User: The target is a CoA-binding domain-containing protein from Bacteroidia.

Target sequence: MKVTKNQIDTFLEPKKLAVAGVSRNEKKFGHVVFKELSKHGYEVLPINPKTDNINGTTCYPDVESLPENIDSILILTPKFETDKILQSSIKRGIKNIWVQQSSDTKETLRIAEEYEKEIILNKCIFMFAEPIRGVHKFHRTINKIFGALPK

Starting nanobody sequence: QVQLVESGGGLVQAGGSLRLSCAASGSGISSVAGGWYRQAPGKERELVAAIDLSGETNYADSVKGRFTISRDNAKNTVYLQMNSLKPEDTAVYYCNFLLLVREDGIDEQEMYWGKGTPVTVSS

The two are predicted to dock like this:
């Protein structure tokens, strides 16, 4: 099923999301996403069971420990961890779930088909870093992607 | 160890064409997404084009209709075909990749940047 522009906008509009798969390693995409979204006014809640802090931000060990009012989660975990996080997100009732492109398995797809709400699959959050019209400041990974998505 | 090898830049007359290439090499890698950014003298680095595994593309407004990004998954390579070049396209072009990198049996997504390829478009 094709992901629509409206699903992506709904995921990003609150400017508050959990991100699973955030590490301290600057090469890891989870770190890049956490850093760049935070710089652009997002409240990003990193999930990592192996540390309690990333760059001065409290890190949550799991989905179950997240505050009650989290409406969006981006799952950027290694494949072997993805389905547990996905199932916890569904059980927790998180409204907007994005499984990063290449983080899914065949089981991920089966879980998504059984779930009544649509899950964002086969989309890379990196692809929504659009150039700013004219000569605007550019950030390396995620930059002003909201409100300008193609349809 | 991951290495990005860029090629295809240089000097070209306005109205001409260039094709940039960027290949990722290393053990246990595959591409999730790739793209091109550019930085002109005195300006900030900006996205030019990006492409992911599904073939989804994203282009800067200033290059739409003139530039085409493509990929060769087997070679972990992205290409930028630049047609109808203008002097304002003069910049250093940087490729980047979001790669899935296997270490110790675990695949993780990592971001890599090329060293940059100068492109000069003369009047």
């Amino acid at each position: 099923m094709k992901v629509t522009k409206n699903q992506i906008d709904t995921f990003l509009e609150p400017k508050k999301l959990a991100v699973a798969g955030v590490s301290r390693n600057e090469k890891k995409f989870g770190h890049v996403v956490f850093k760049e979204l935070s710089k652009h006014g997002y409240e990003v809640l990193p999930i990592n069971p192996k540390t309690d802090n990333i760059n001065g931000t409290t890190c949550y060990p799991d989905v179950e420990s997240l505050p009650e009012n989290i409406d969006s989660i981006l799952i950027l975990t290694p494949k072997f961890e993805t389905d547990k996080i996905l199932q916890s997100s569904i059980k927790r009732g998180i409204k907007n779930i994005w499984v990063q492109q290449s983080s899914d398995t065949k089981e991920t797809l089966r879980i998504a088909e059984e779930y009544e709400k649509e899950i964002i699959l086969n989309k890379c959050i990196f692809m929504f870093a659009e150039p700013i019209r004219g000569v605007h400041k550019f950030h390396r990974t995620i930059n002003k992607i909201f409100g300008a998505l193609p349809k | 160890q991951v290495q990005l090898v860029e090629s295809g830049g240089g000097l070209v007359q306005a109205g001409g064409s260039l094709r940039l290439s960027c290949a990722a090499s290393g053990s246990g890698i595959s591409s999730v997404a790739g793209g091109w950014y550019r930085q002109a003298p005195g300006k900030e680095r900006e996205l030019v084009a990006a492409i992911d595994l599904s073939g989804e593309t994203n282009y800067a407004d200033s290059v739409k209709g003139r530039f085409t990004i493509s990929r060769d998954n087997a070679k972990n390579t992205v290409y930028l075909q630049m047609n109808s070049l203008k002097p304002e396209d003069t910049a250093v072009y940087y490729c980047n990749f979001l790669l899935l990198v296997r270490e110790d049996g675990i695949d993780e997504q990592e971001m890599y940047w090329g060293k940059g390829t100068p492109v000069t478009v003369s009047s």

All structures and binding effects here are computed, not measured. Does S54N do anything to predicted binding at all?

Model: Yes, it is predicted to strengthen it. The binder's Ser54, in CDR2, only grazes target Gln101 and Asn122. The longer asparagine forms a hydrogen bond with Asn122, a plausible source of the gain. Binder Asp52 also gains a hydrogen bond to target Gln101, and binder Ala33 meets target Phe126. This mutant becomes the template for further mutations.

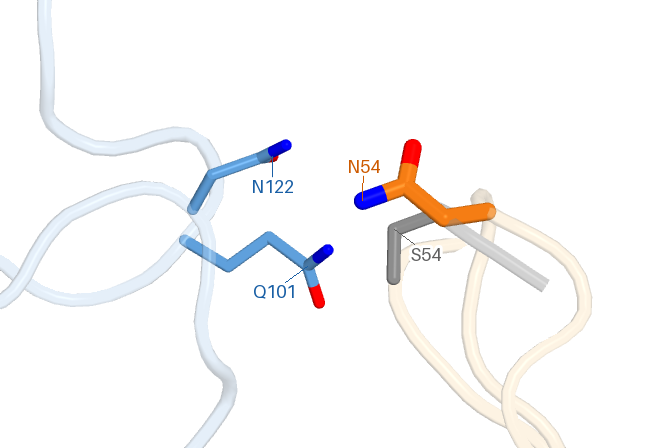
S54N, with the old side chain in gray, the new one in orange, and target Gln101 and Asn122 in blue. Each close-up shows one of several predicted models, with close polar atoms joined by dashes; the discussion ignores those that don't recur across predictions.

User: Is A50P a predicted improvement or a regression over the template?

Model: Neither; it is expected to perform on par. Alanine and proline, both compact and nonpolar, rest against target Met127. Binder Trp113 picks up target Leu149, perhaps offsetting the loss of the Ala33 contact and of binder Asn58's hydrogen bond to the Met127 backbone. The template stays.

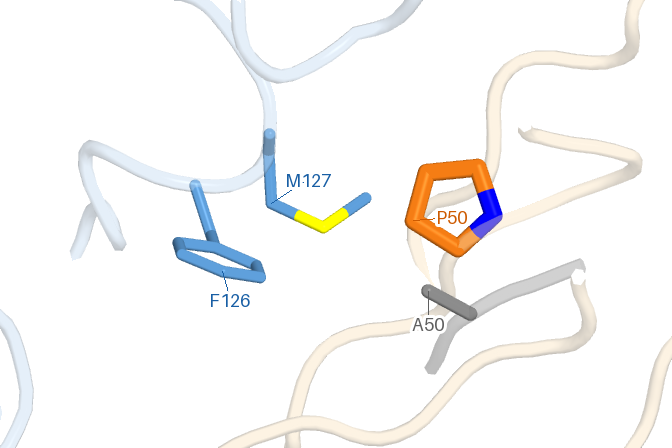
A50P beside target Phe126 and Met127.

User: Predict the consequence of D107T for target engagement.

Model: Probably no change in modelled engagement. Either residue at this CDR3 position only brushes target Pro78, so the negative charge seems dispensable. New contacts from binder Glu56 to target Lys123 and binder Leu100 to target Ser102 bring no clear benefit, and the mutation is not kept.

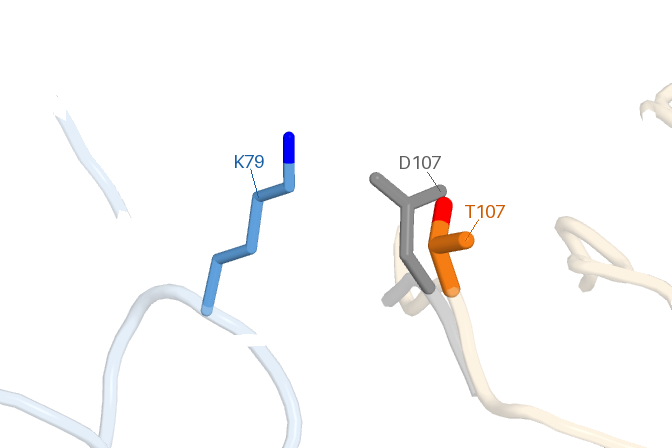
D107T near target Lys79.

User: Classify L98Y by prediction: affinity-enhancing, affinity-reducing or neutral?

Model: Strongly affinity-reducing, by prediction. Binder Leu98, in CDR3, lies against the hydrophobic ring of target Phe29. With tyrosine, the binder cannot be placed reliably. The larger side chain may not fit, though there are no dependable contacts to confirm that. Leucine stays.

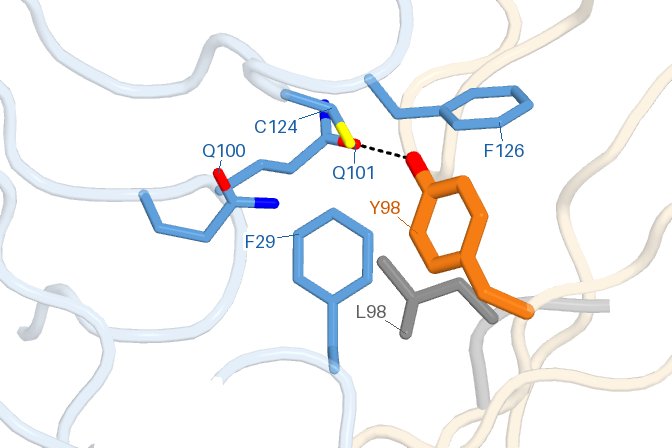
L98Y among target Phe29, Gln100, Gln101, Cys124 and Phe126.

User: Does L98S have any effect on modelled binding?

Model: Yes, it is predicted to weaken it greatly. Serine still touches target Phe29, which binder Gln109 now leans on too, while binder Ala33 moves from target Phe126 to Cys124. A small polar side chain presumably buries much less of the ring than leucine, so keeping a contact need not preserve its value. The template is unchanged.

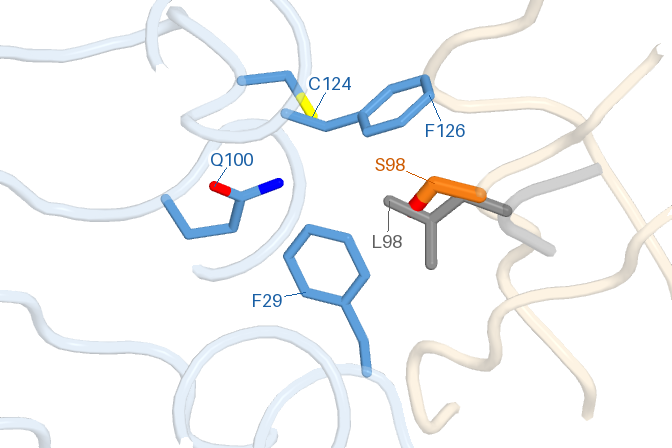
L98S with target Phe29, Gln100, Cys124 and Phe126.

User: In predicted binding, is L53N a step up or down from the template?

Model: Neither; it comes out level. Binder Leu53 sits against target Gln101, whereas asparagine hydrogen-bonds to both Gln101 and Ser102. This polar loop seems to accept either kind of contact from a side chain of about this size. The template keeps leucine.

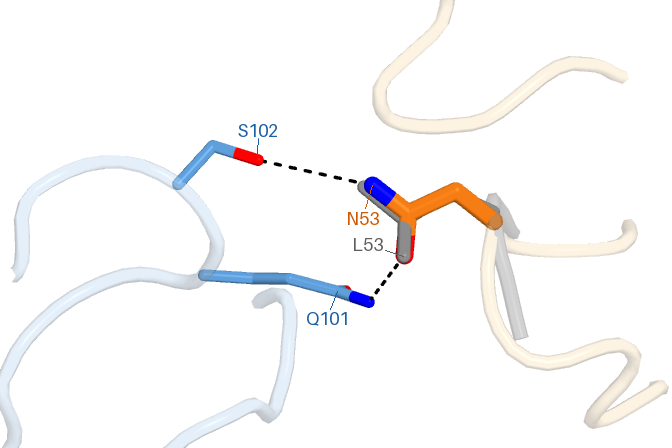
L53N beside target Gln101 and Ser102.

User: What should L53F do to target engagement?

Model: Much weaker engagement is expected. Phenylalanine extends leucine's contact from target Gln101 to Ser102, and its backbone hydrogen-bonds to Gln101. However, the binder shifts, and its Ala33 leaves target Phe126. Since leucine and asparagine both fit, the ring's bulk is the likely problem. The mutant is dropped.

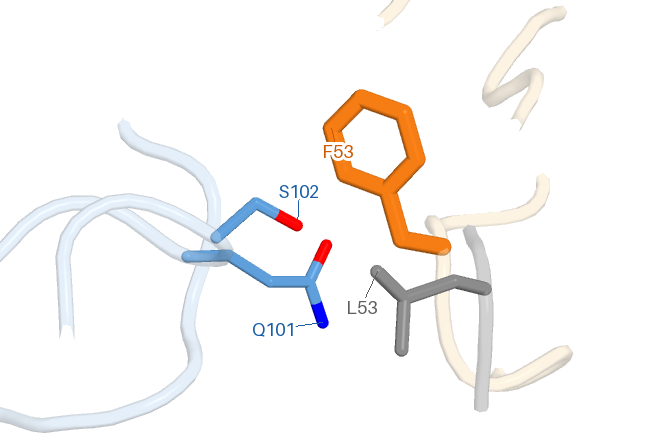
L53F beside target Gln101 and Ser102.

User: How would you classify the predicted effect of L98E on affinity?

Model: Severely affinity-reducing in the prediction. Leucine's contact with target Phe29 gives way to a complex too uncertain to interpret. Burying a charge there would probably be costly. Together with tyrosine and serine, this suggests a need for a medium-sized hydrophobic side chain, and the template retains Leu98.

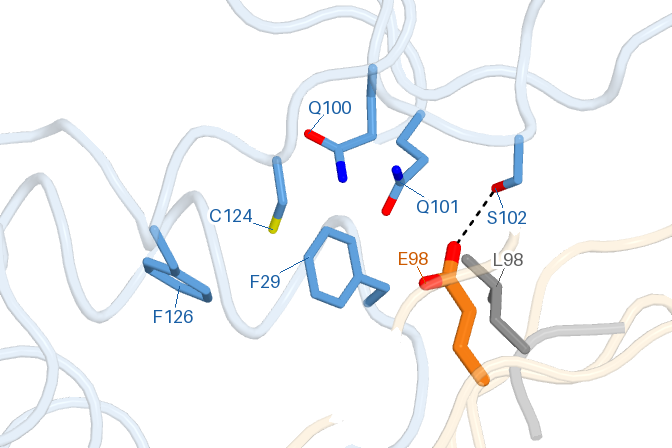
L98E among target Phe29, Gln100, Gln101, Ser102, Cys124 and Phe126.

User: Does D52E make any difference to computed binding?

Model: Yes, computed binding weakens. Binder Asp52 hydrogen-bonds to target Gln101 and nestles against it and Met127, while glutamate only skims Gln101 and its surroundings. The binder's Ala33 and Leu53 lose contacts, and its Asn54 switches to the backbone of target Asn122. The charge is the same, so the extra length probably spoils the fit. Aspartate stays.

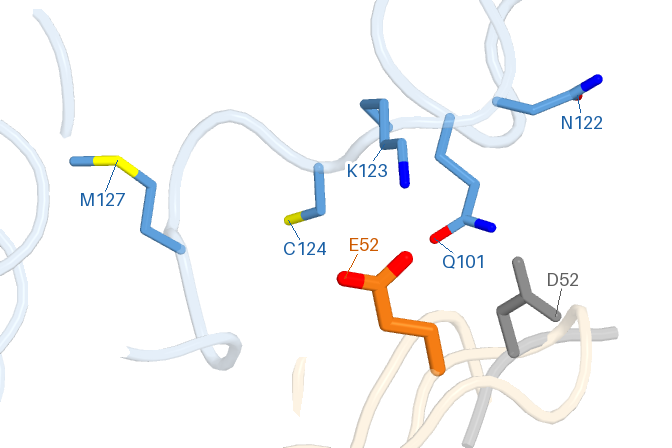
D52E with target Gln101, Asn122, Lys123, Cys124 and Met127.

User: Is T57H+L98F+D107W expected to be an improvement or a regression?

Model: A large predicted regression. In the template, Thr57 and Asp107 only graze target Met127 and Pro78, respectively, while Leu98 rests on target Phe29. The mutant has no trustworthy bound arrangement. Other results at position 98 make L98F a suspect, but its effect is not isolated. None of these mutations is kept.

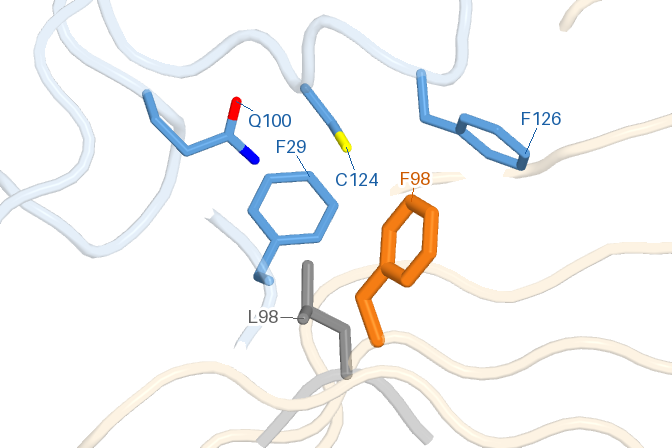
L98F with target Phe29, Gln100, Cys124 and Phe126.

User: Predict how D52W affects engagement.

Model: Probably far weaker engagement, according to the model. Tryptophan gives up aspartate's hydrogen bond to target Gln101 and lies against target Cys124, Phe126, Met127 and Phe146. The binder repositions and gains contacts elsewhere, but its Ala33 and Tyr37 lose Phe126 and its Ala50 loses Met127. As with glutamate, a larger residue seems to disturb its neighbours. The template stands.

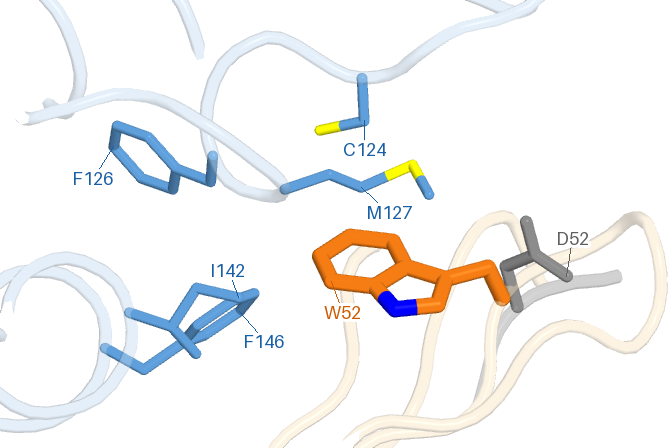
D52W, with the old binder laid onto the new pose, near target Cys124, Phe126, Met127, Ile142 and Phe146.

User: Is A50P+D104N+E108D predicted to enhance affinity, reduce it or leave it alone?

Model: It is predicted to be affinity-enhancing, and becomes the template. Binder Pro50 keeps alanine's contact with target Met127 and adds Phe126. Binder position 104 has no lasting contact before or after. Binder Asp108 preserves glutamate's salt bridge to target Lys28 and contact with Pro78, with less packing against the lysine. The binder also loses Ala33's contact and the hydrogen bonds from Asp52 and Asn58, so the contacts don't readily explain the gain. A50P alone is neutral, and no single mutation can take the credit.

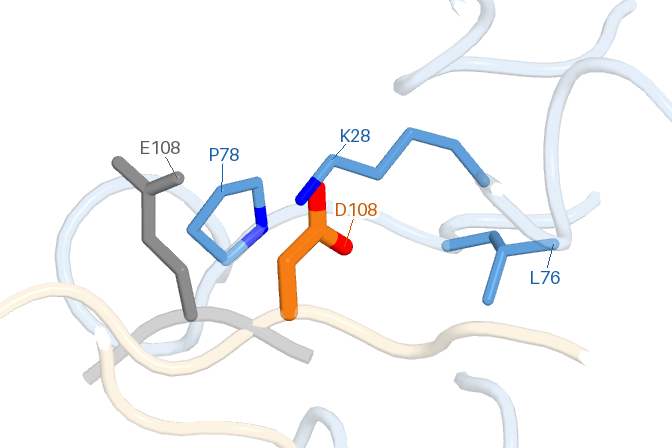
E108D with target Lys28, Leu76 and Pro78.

User: Does E110W change predicted binding at all?

Model: Not really, it is predicted to be neutral. Binder Glu110 lies along target Lys27 and Lys28, forming a salt bridge with the latter. Tryptophan loses the bridge but covers both lysines and target Asn25, while binder Asp107 meets target Lys79. Added packing may compensate for the lost charge pair. The template keeps glutamate.

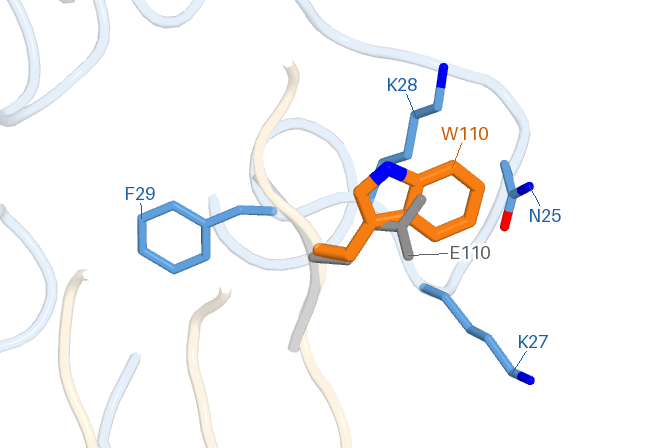
E110W beside target Asn25, Lys27, Lys28 and Phe29.

User: Does N58Q improve on the template's modelled binding or fall behind it?

Model: Neither; the two are modelled as about equal. In this template, Asn58 only brushes target Arg133. The longer glutamine hydrogen-bonds to Arg133 and the backbone of target Met127, but those bonds may merely replace ones to water. It is not carried forward.

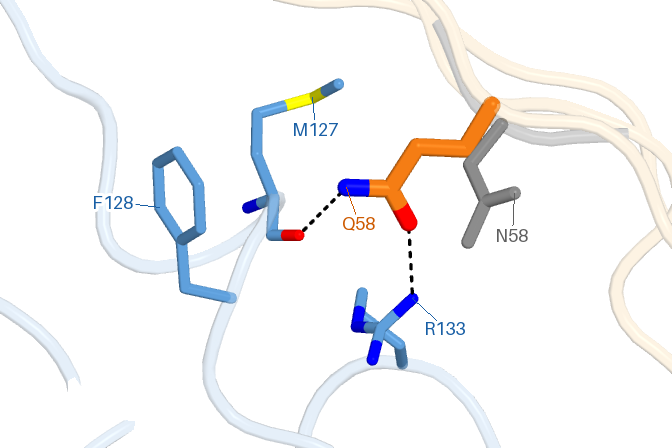
N58Q near target Met127, Phe128 and Arg133.

User: What consequence do you expect from I51W for engagement?

Model: Stronger engagement is expected, and this mutant becomes the template. Both residues make only glancing contact with target Met127, so the effect looks indirect, perhaps through how CDR2 sits. Binder Pro50 gains target Arg133, binder Asn54 moves its hydrogen bond to the backbone of target Asn122, and binder Asp107 forms a backbone-to-backbone hydrogen bond with target Lys79.

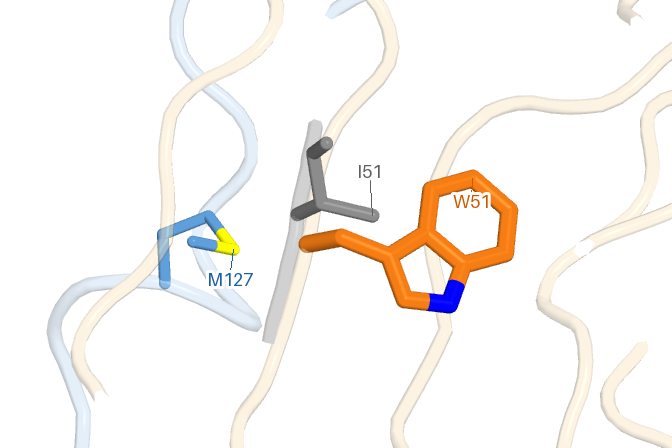
I51W near target Met127.

User: Classify G34L by its expected effect on affinity.

Model: It is expected to be sharply affinity-reducing. Binder Gly34, in CDR1, hardly reaches target Phe126, and leucine only grazes Met127. The binder moves: its Val32 gains target Gln101, but its Leu47 and Pro50 lose target Val135 and Arg133, and the backbone bond to target Lys79 disappears. There is probably too little room for leucine, and glycine stays.

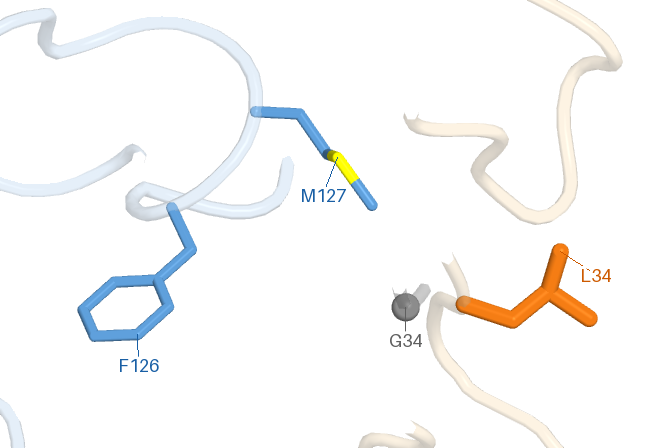
G34L beside target Phe126 and Met127.

User: Which design comes out best overall, and what does this target want from a binder?

Model: The best carries A50P+I51W+S54N+D104N+E108D. It is predicted to bind far better than the starting nanobody, with a confidently modelled interface.

Final sequence: QVQLVESGGGLVQAGGSLRLSCAASGSGISSVAGGWYRQAPGKERELVAPWDLNGETNYADSVKGRFTISRDNAKNTVYLQMNSLKPEDTAVYYCNFLLLVRENGIDDQEMYWGKGTPVTVSS

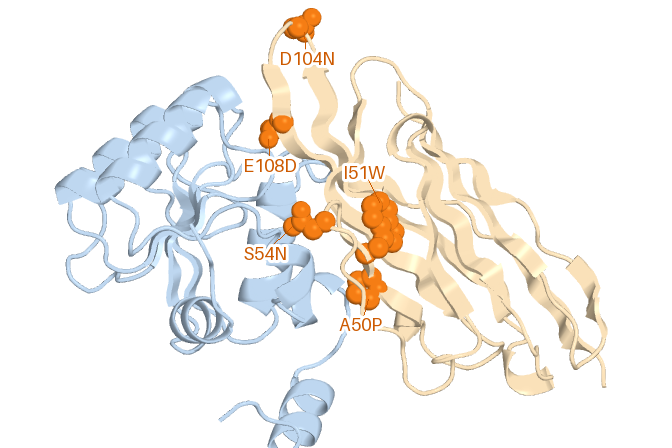
The whole final complex, with the target in pale blue, the binder in pale orange, and side chains that differ from the start as orange spheres.

The predictions favor a CDR3 that combines hydrophobic and polar contacts. Binder Leu98 and Met111 cover target Phe29, and binder Ile106 lies against target Pro78 and Phe80. Binder Gln109 hydrogen-bonds to the target's Gln100 to Ser103 loop, while CDR3 backbone bonds reach target Lys27, Phe29 and Lys79. Positions 106, 109 and 111 are never varied, so their importance is inferred from structure alone. Acidic binder residues at 108 and 110 pair with target Lys28, although tryptophan serves equally at 110.

In CDR2, the predictions favor a compact residue at 50 and a short aspartate at 52 against target Met127, leucine or asparagine at 53 beside target Gln101, and asparagine at 54 to reach target Asn122. Tryptophan at 51 appears to help indirectly.

They argue against replacing binder Leu98 with an aromatic, small polar or acidic residue, and against adding bulk at 34, 52 or 53, where a larger side chain tends to cost contacts elsewhere in the interface.